# Designing an antibody Fv against FliW

The target is flagellar assembly factor FliW: MRIYTRQFGELTVSEDKVIYFEEGIIGFPEYKRFVLLETDVDRPFLWLMSLDEPEFCLPLLPGDVVEGYREGISLYLKGRRDQAVYVVVTLGREPESVTVNLKGPILIDVKNGKGRQVIIDSDAFALSYPLLGDVDTDKEAR

The starting Fv, with VH and VL each numbered sequentially: VH: QVQLVQSGAEVKKPGASVKVSCKAFGYTSTNYTIHWVRQAPGQGLEWVGWIYIDIDWRRYAQKFQGRVTMTRDTSISTAYMELSRLRSDDTAVYYCARFPRGSRPSPFSWGQGTMVTVSS VL: DIQMTQSPSSVSASVGDRVTIACQASQYIENYLNWYQQRPGKAPQLLIYKASNLKSGVPSRFSGSGSGTDFTLTINSLQPEDFATYYCQQADGWVRTFGGGTKLEIK

This is the structural model for those sequences.
Amino acid sequence: MRIYTRQFGELTVSEDKVIYFEEGIIGFPEYKRFVLLETDVDRPFLWLMSLDEPEFCLPLLPGDVVEGYREGISLYLKGRRDQAVYVVVTLGREPESVTVNLKGPILIDVKNGKGRQVIIDSDAFALSYPLLGDVDTDKEAR
Amino acid sequence: QVQLVQSGAEVKKPGASVKVSCKAFGYTSTNYTIHWVRQAPGQGLEWVGWIYIDIDWRRYAQKFQGRVTMTRDTSISTAYMELSRLRSDDTAVYYCARFPRGSRPSPFSWGQGTMVTVSS
Amino acid sequence: DIQMTQSPSSVSASVGDRVTIACQASQYIENYLNWYQQRPGKAPQLLIYKASNLKSGVPSRFSGSGSGTDFTLTINSLQPEDFATYYCQQADGWVRTFGGGTKLEIK
Repeated sequence: MRIYTRQFGELTVSEDKVIYFEEGIIGFPEYKRFVLLETDVDRPFLWLMSLDEPEFCLPLLPGDVVEGYREGISLYLKGRRDQAVYVVVTLGREPESVTVNLKGPILIDVKNGKGRQVIIDSDAFALSYPLLGDVDTDKEAR
Repeated sequence: QVQLVQSGAEVKKPGASVKVSCKAFGYTSTNYTIHWVRQAPGQGLEWVGWIYIDIDWRRYAQKFQGRVTMTRDTSISTAYMELSRLRSDDTAVYYCARFPRGSRPSPFSWGQGTMVTVSS
Repeated sequence: DIQMTQSPSSVSASVGDRVTIACQASQYIENYLNWYQQRPGKAPQLLIYKASNLKSGVPSRFSGSGSGTDFTLTINSLQPEDFATYYCQQADGWVRTFGGGTKLEIK
């Protein structure tokens, strides 16, 4: 399948790379077909792009960039070990203002081509968690 | 205190590569960035790029894209800068540093510098 | 990459003088601008971050001002240890850029 995008130009997407989100993304239930893209220029970020609306494209990081995150949301994984856990990234003006959404992870079963976004009902997980840690509050140089 | 200690001076021929190391002391976490800056003899400071030690997140100045690679080995608290296809105008002192963050005070330090001389 | 234009490239002054150094960005950088001092043979040292904030331990005779594209470093009542080269650095976005430097020399 050929798709023209503003961000990535013309793409050819094979059917076996399509990830199906039965309930879509929170706020966008109509977007159900996605592809996960990598580019060298955007490393380490991945892009979850809607095939229903290619201008809808979310930057992602693996959840393990936050220590202990997978274990902390284990109740929402329901024992399914083969799910990849991603967090949605909000890109800021500078690297220090980049945040990740710990309340709304993206779970992807790559083998079966299925994805879902879940809501973590806990105040322990921030909606806008800073990606670069606050070394000033750790004061290791002190 | 945070202290950055760099590898020793290097003499290289044109076309070769150089890899400079920067070991960090006084850090208890890997949650920091290392910047690289060079200064040719008698010239100003030139930013080369940065690498985030905790994850493989890095960016380079446009001038160095395709010739520079920044890496890290977190087990020994060491960052590296490798510059390939060296030219005589790459002769410079190369510094590693931590820079201020944009939003609040943060640790700031420079390594002692590593002289890289490129001559035939 | 954002270009930084620093002026003058050199200035001669006497102990006790007041000196100003200008720095201009090629695009809007708000207040994401740092100032550094470099003495001969030494690594640079941070003076001012985020345009106007003095780093701890920097004498109060140093001050920074400006926002947007135009910035100024001011040194009041120069001391012998202030004769050095000064650099601005933009810190807006994902890359950094230094100005060309201003060499402050004793008259």

Every structure and every effect on binding described here is a computed prediction, not a measurement.

1. VH R104D reverses the charge of a CDR-H3 arginine that forms salt bridges with the target's Asp134 and Asp136. Predicted binding holds about level, so the starting design remains the current lead. The new aspartate only grazes target Val135, which suggests that those salt bridges add little overall.

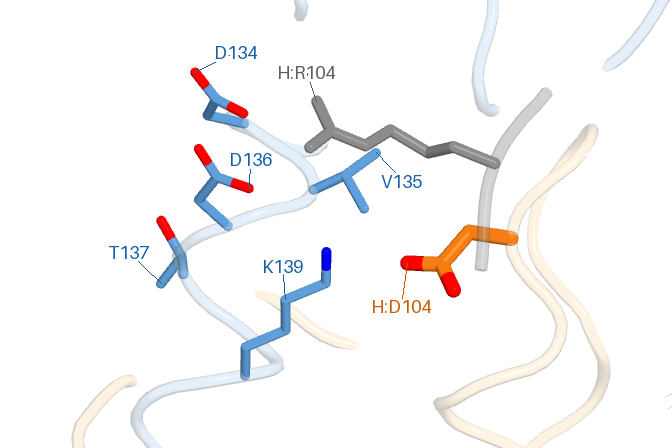
VH R104D beside target Asp134, Val135 and Asp136, with the old side chain in gray, the new one in orange and target residues in blue. Only one of the repeated predictions is pictured each time, with dashes for its possible hydrogen bonds; the discussion ignores those that don't recur across predictions.

2. VH S29V/R98W/R104G removes the same arginine, a CDR-H1 serine that hydrogen-bonds to target Glu140, and a CDR-H3 arginine with no stable target contact. Per the model, binding moves neither up nor down, and the current lead stays. None of the new residues keeps hold of the target, but the pose shifts and VH Asp56 gains a salt bridge to target Arg43, perhaps offsetting the losses.

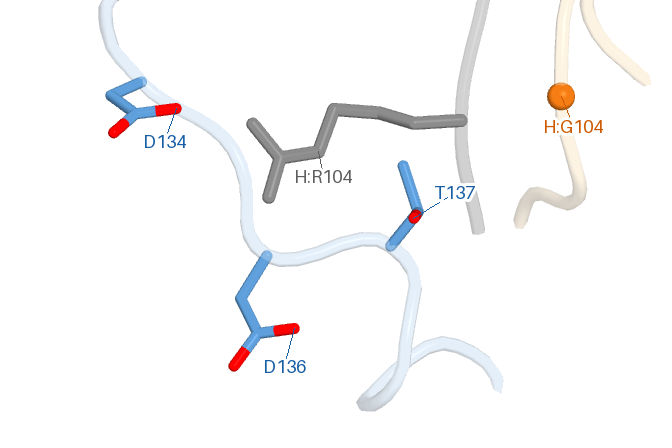
VH R104G with target Asp134, Asp136 and Thr137.

3. VH D56T replaces a CDR-H2 aspartate that just brushes target Pro44. The change is predicted to make a looser binder than the current lead, and it is dropped. The variant cannot be placed reliably on the target, so no contacts are available to explain the loss.

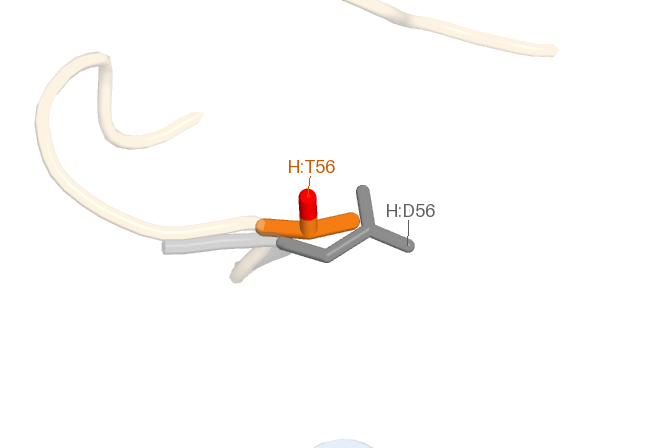
VH D56T, with no target residue near enough to draw.

4. VH S103Y puts a large aromatic ring in place of a CDR-H3 serine in light contact with target Glu94. The modelled variant engages the target less strongly than the current lead and is set aside. Its pose is uncertain, so crowding by the tyrosine is only a guess at the cause.

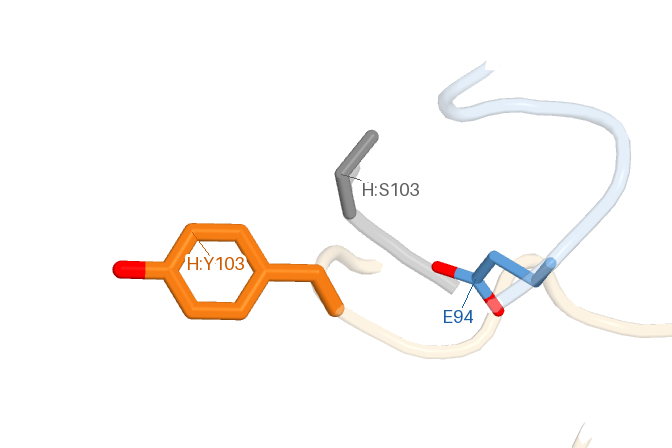
VH S103Y with target Glu94.

5. VH N31D/G102E with VL Y32F alters three loops. VH Asn31 hydrogen-bonds to the backbone of target Gly133, VH Gly102 skims target Glu94 and Glu96, and VL Tyr32 rests against target Arg93. Predicted binding worsens, and the current lead stands. No dependable pose emerges. Adding carboxylates near an acidic surface may cause repulsion, but no single change can be blamed.

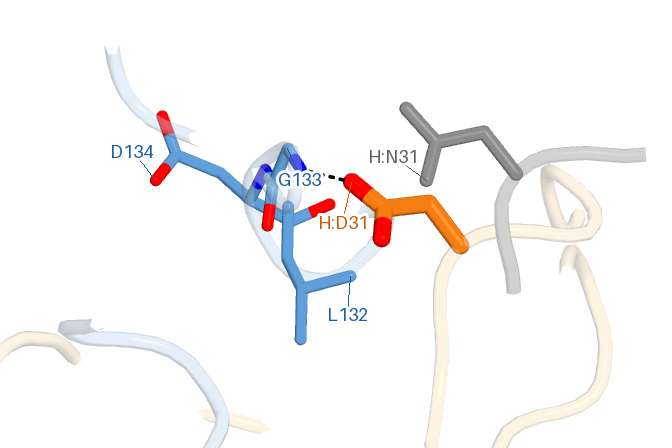
VH N31D with target Leu132, Gly133 and Asp134.

6. VL W94Y changes a CDR-L3 tryptophan that lies against target Phe45, Leu91, Glu94, Pro95 and Val98. Per the model, binding moves upward, and this variant becomes the current lead. Tyrosine still meets target Glu94, Pro95 and Val98 and adds a hydrogen bond to the backbone of target Gly92. A smaller ring with a polar tip plausibly suits this loop. Contacts around target Arg43 also change: VH Asp56 gains a salt bridge, VH Arg59 loses its hydrogen bond, and the like-charged VH Arg58 comes close.

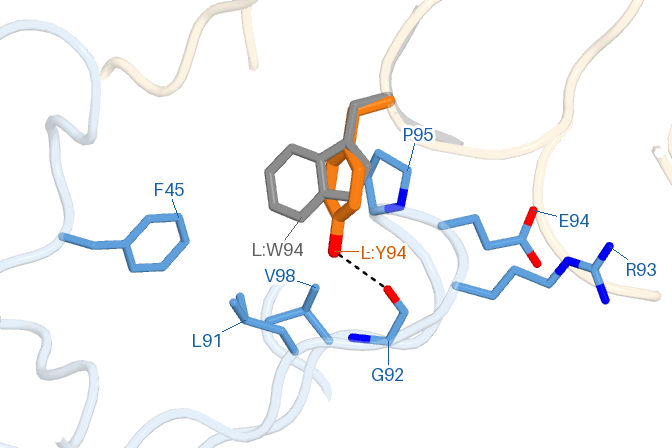
VL W94Y with target Phe45, Leu91, Gly92, Glu94, Pro95 and Val98.

7. VH G102S adds a small polar side chain to the CDR-H3 glycine bordering target Glu94 and Glu96. The binder is expected to be neither tighter nor looser, so the current lead is retained. The serine hydrogen-bonds to target Glu94, and VH Arg59 regains its bond to the backbone of target Arg43. Such bonds may do little more than replace bonds to water.

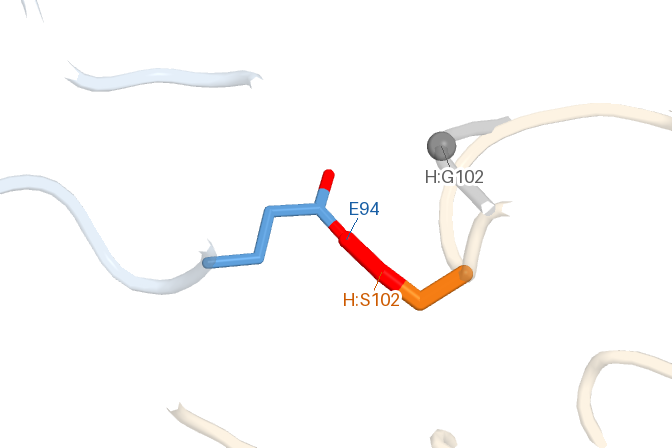
VH G102S with target Glu94, the old binder superimposed on the new pose.

8. VH R58T/G102S with VL E30D repeats that serine, removes the CDR-H2 positive charge near target Arg43, and shortens a CDR-L1 glutamate salt-bridged to target Arg93. This variant is predicted to engage the target about as strongly as the current lead and is not kept. The like-charge pairing disappears and VH Ser102 again bonds to target Glu94, but VL Asp30 scarcely reaches target Arg93. Small gains and losses may cancel.

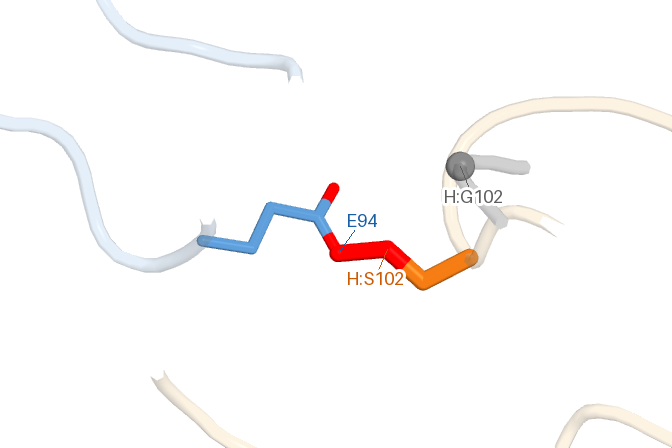
VH G102S and target Glu94, with the old binder laid over this variant's pose.

9. VH T33A/D54K with VL E30D shortens the same glutamate at target Arg93 and changes two residues, in CDR-H1 and CDR-H2, that have no lasting target contact. Computed binding improves, and all three changes enter the current lead. VL Asp30 keeps the salt bridge this time, VH Lys54 brushes target Val65, and VH Ala33 stays out of contact. VH Tyr52 also settles against target Pro95, and VL Tyr94 against target Arg93. This added packing may explain the gain, though the credit belongs to the set.

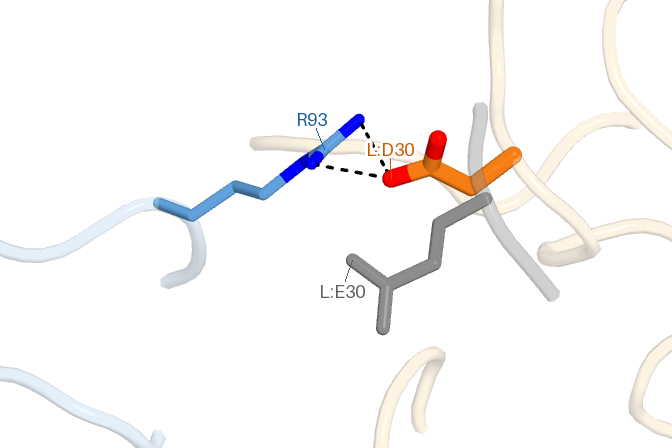
VL E30D with target Arg93.

10. VH N31K replaces the CDR-H1 asparagine, which now hydrogen-bonds to the backbone of target Leu132 and touches both that residue and target Val135. Modelled binding rises, making this variant the current lead. Lysine lies along target Leu132 and Gly133, with a backbone-to-backbone hydrogen bond to the latter. VH Tyr52 gains packing with target Glu96, VH Lys54 meets target Leu131, and VH Ile55 moves from target Leu131 to Leu132. The lysine forms no salt bridge, so its long hydrocarbon stem and backbone placement may be what help.

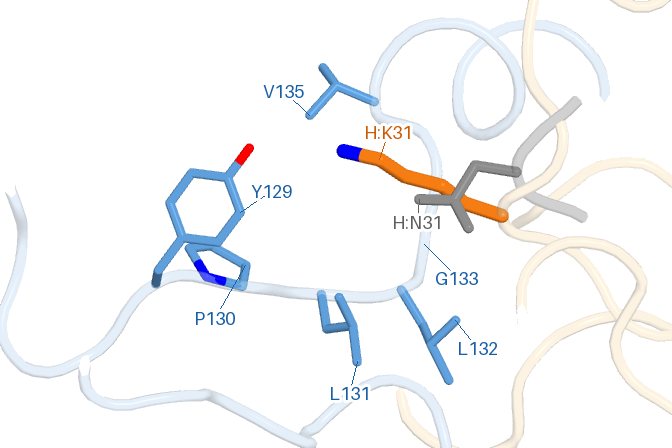
VH N31K with target Leu131, Leu132, Gly133 and Val135.

11. VH D56A/G102S with VL V95T changes the aspartate salt-bridged to target Arg43, the glycine whose backbone now bonds to target Glu94, and a CDR-L3 valine with no regular target contact. Together they are predicted to leave the binder neither tighter nor looser, and none is carried forward. VH Ala56 only grazes target Pro44, VH Ser102 adds a side-chain bond to target Glu94, and VH Ile55 slides back to target Leu131. The salt bridge appears dispensable, at least in this combination.

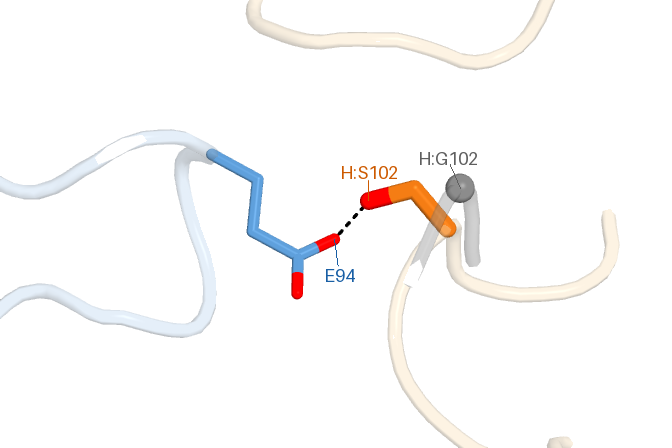
VH G102S beside target Glu94.

12. VH W50V shrinks a CDR-H2 tryptophan that sits against target Pro95. The variant is predicted to engage the target far less strongly than the current lead and is discarded. Valine makes no stable target contact, VH Tyr52 loses its grip on target Glu96, and VH Lys31 loses its backbone bond to target Gly133. New contacts with target Pro130, Leu131 and Phe45 do not compensate. The broad indole ring probably both covers the proline and holds its neighbours in position.

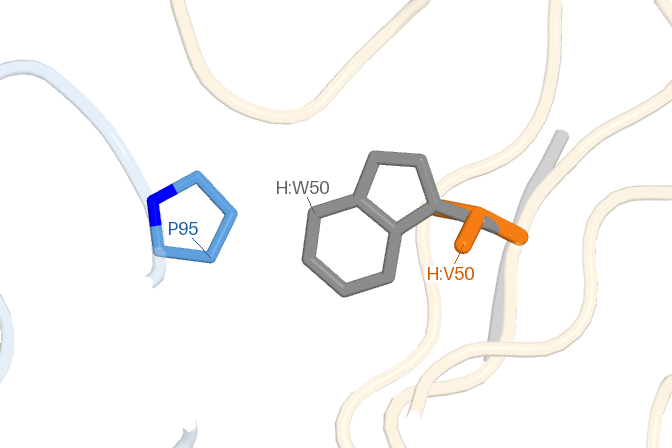
VH W50V with target Pro95.

13. VL V95T, now alone, replaces the CDR-L3 valine that makes no consistent contact with the target. Predicted binding holds, and the current lead is unchanged. Threonine is similar in shape and also stays off the target, which fits the neutral result.

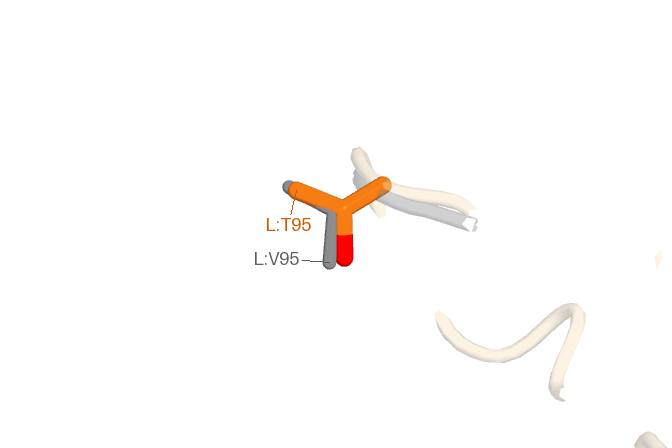
VL V95T, with no target residue close enough to show.

14. VH Y52W/G102L with VL S56R enlarges three contact residues. VH Tyr52 packs against target Pro95, Glu96 and Leu132 and hydrogen-bonds to that glutamate, VH Gly102 bonds through its backbone to target Glu94, and VL Ser56 in CDR-L2 touches target Arg142 and bonds to its backbone. Per the model, binding falls steeply, and the current lead stays. VH Trp52 keeps the packing without the hydrogen bond, VH Leu102 hardly meets target Glu94, and VH Arg101 loses its salt bridge there. VL Arg56 still touches target Arg142 but bonds to the backbone of target Lys139 instead. Lost polar contacts at the two glutamates are a plausible cause, though the three changes cannot be separated.

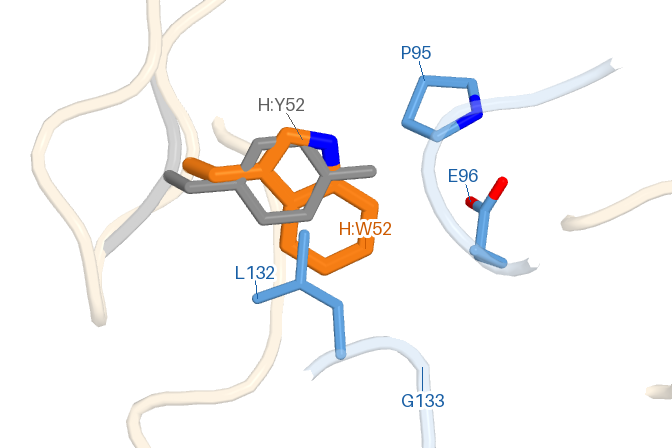
VH Y52W with target Pro95, Glu96, Leu132 and Gly133.

The best design is variant 10, which carries VH N31K/T33A/D54K and VL E30D/W94Y and is predicted to bind far better than the starting Fv.

Its sequence: VH: QVQLVQSGAEVKKPGASVKVSCKAFGYTSTKYAIHWVRQAPGQGLEWVGWIYIKIDWRRYAQKFQGRVTMTRDTSISTAYMELSRLRSDDTAVYYCARFPRGSRPSPFSWGQGTMVTVSS VL: DIQMTQSPSSVSASVGDRVTIACQASQYIDNYLNWYQQRPGKAPQLLIYKASNLKSGVPSRFSGSGSGTDFTLTINSLQPEDFATYYCQQADGYVRTFGGGTKLEIK

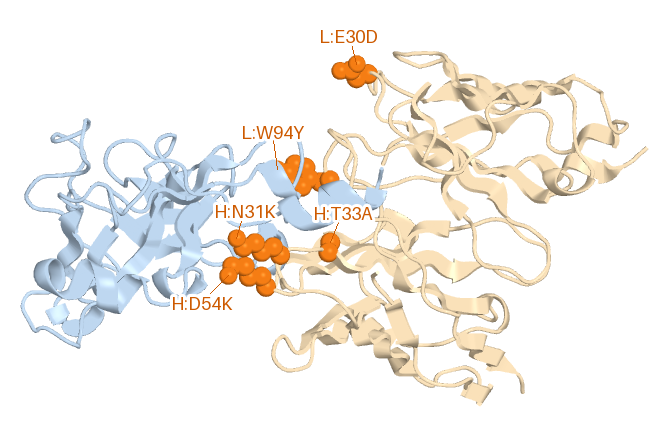
The final complex, with the target in pale blue, the binder in pale orange and the side chains that differ from the start as orange spheres.

So what does FliW want from a binder? The predictions favor aromatic rings around the target's Gly92 to Glu96 stretch. VH Trp50, Tyr52 and Trp57 and VL Tyr94 all meet target Pro95, and at VL position 94 a tyrosine that can bond to the target backbone fares better than tryptophan. Complementary charges flank this core: VL Asp30 and Asp92 pair with target Arg93, and VH Arg101 with target Glu94 and Glu96. At a second patch, target Leu131 to Gly133, the favored design supplies aliphatic packing from VH Lys31, Lys54 and Ile55.

The predictions argue most clearly against shrinking VH Trp50 to valine. They also disfavor tyrosine at VH 103 and, in the starting design, threonine at VH 56. VH 102 seems best kept as glycine or serine, although larger residues appear only alongside other changes. Added acids near the target's acidic residues and lost bonds to target Glu94 and Glu96 look risky, with the same caveat. Outlying salt bridges, such as those of VH Arg104, appear to matter much less to modelled binding than the aromatic core does.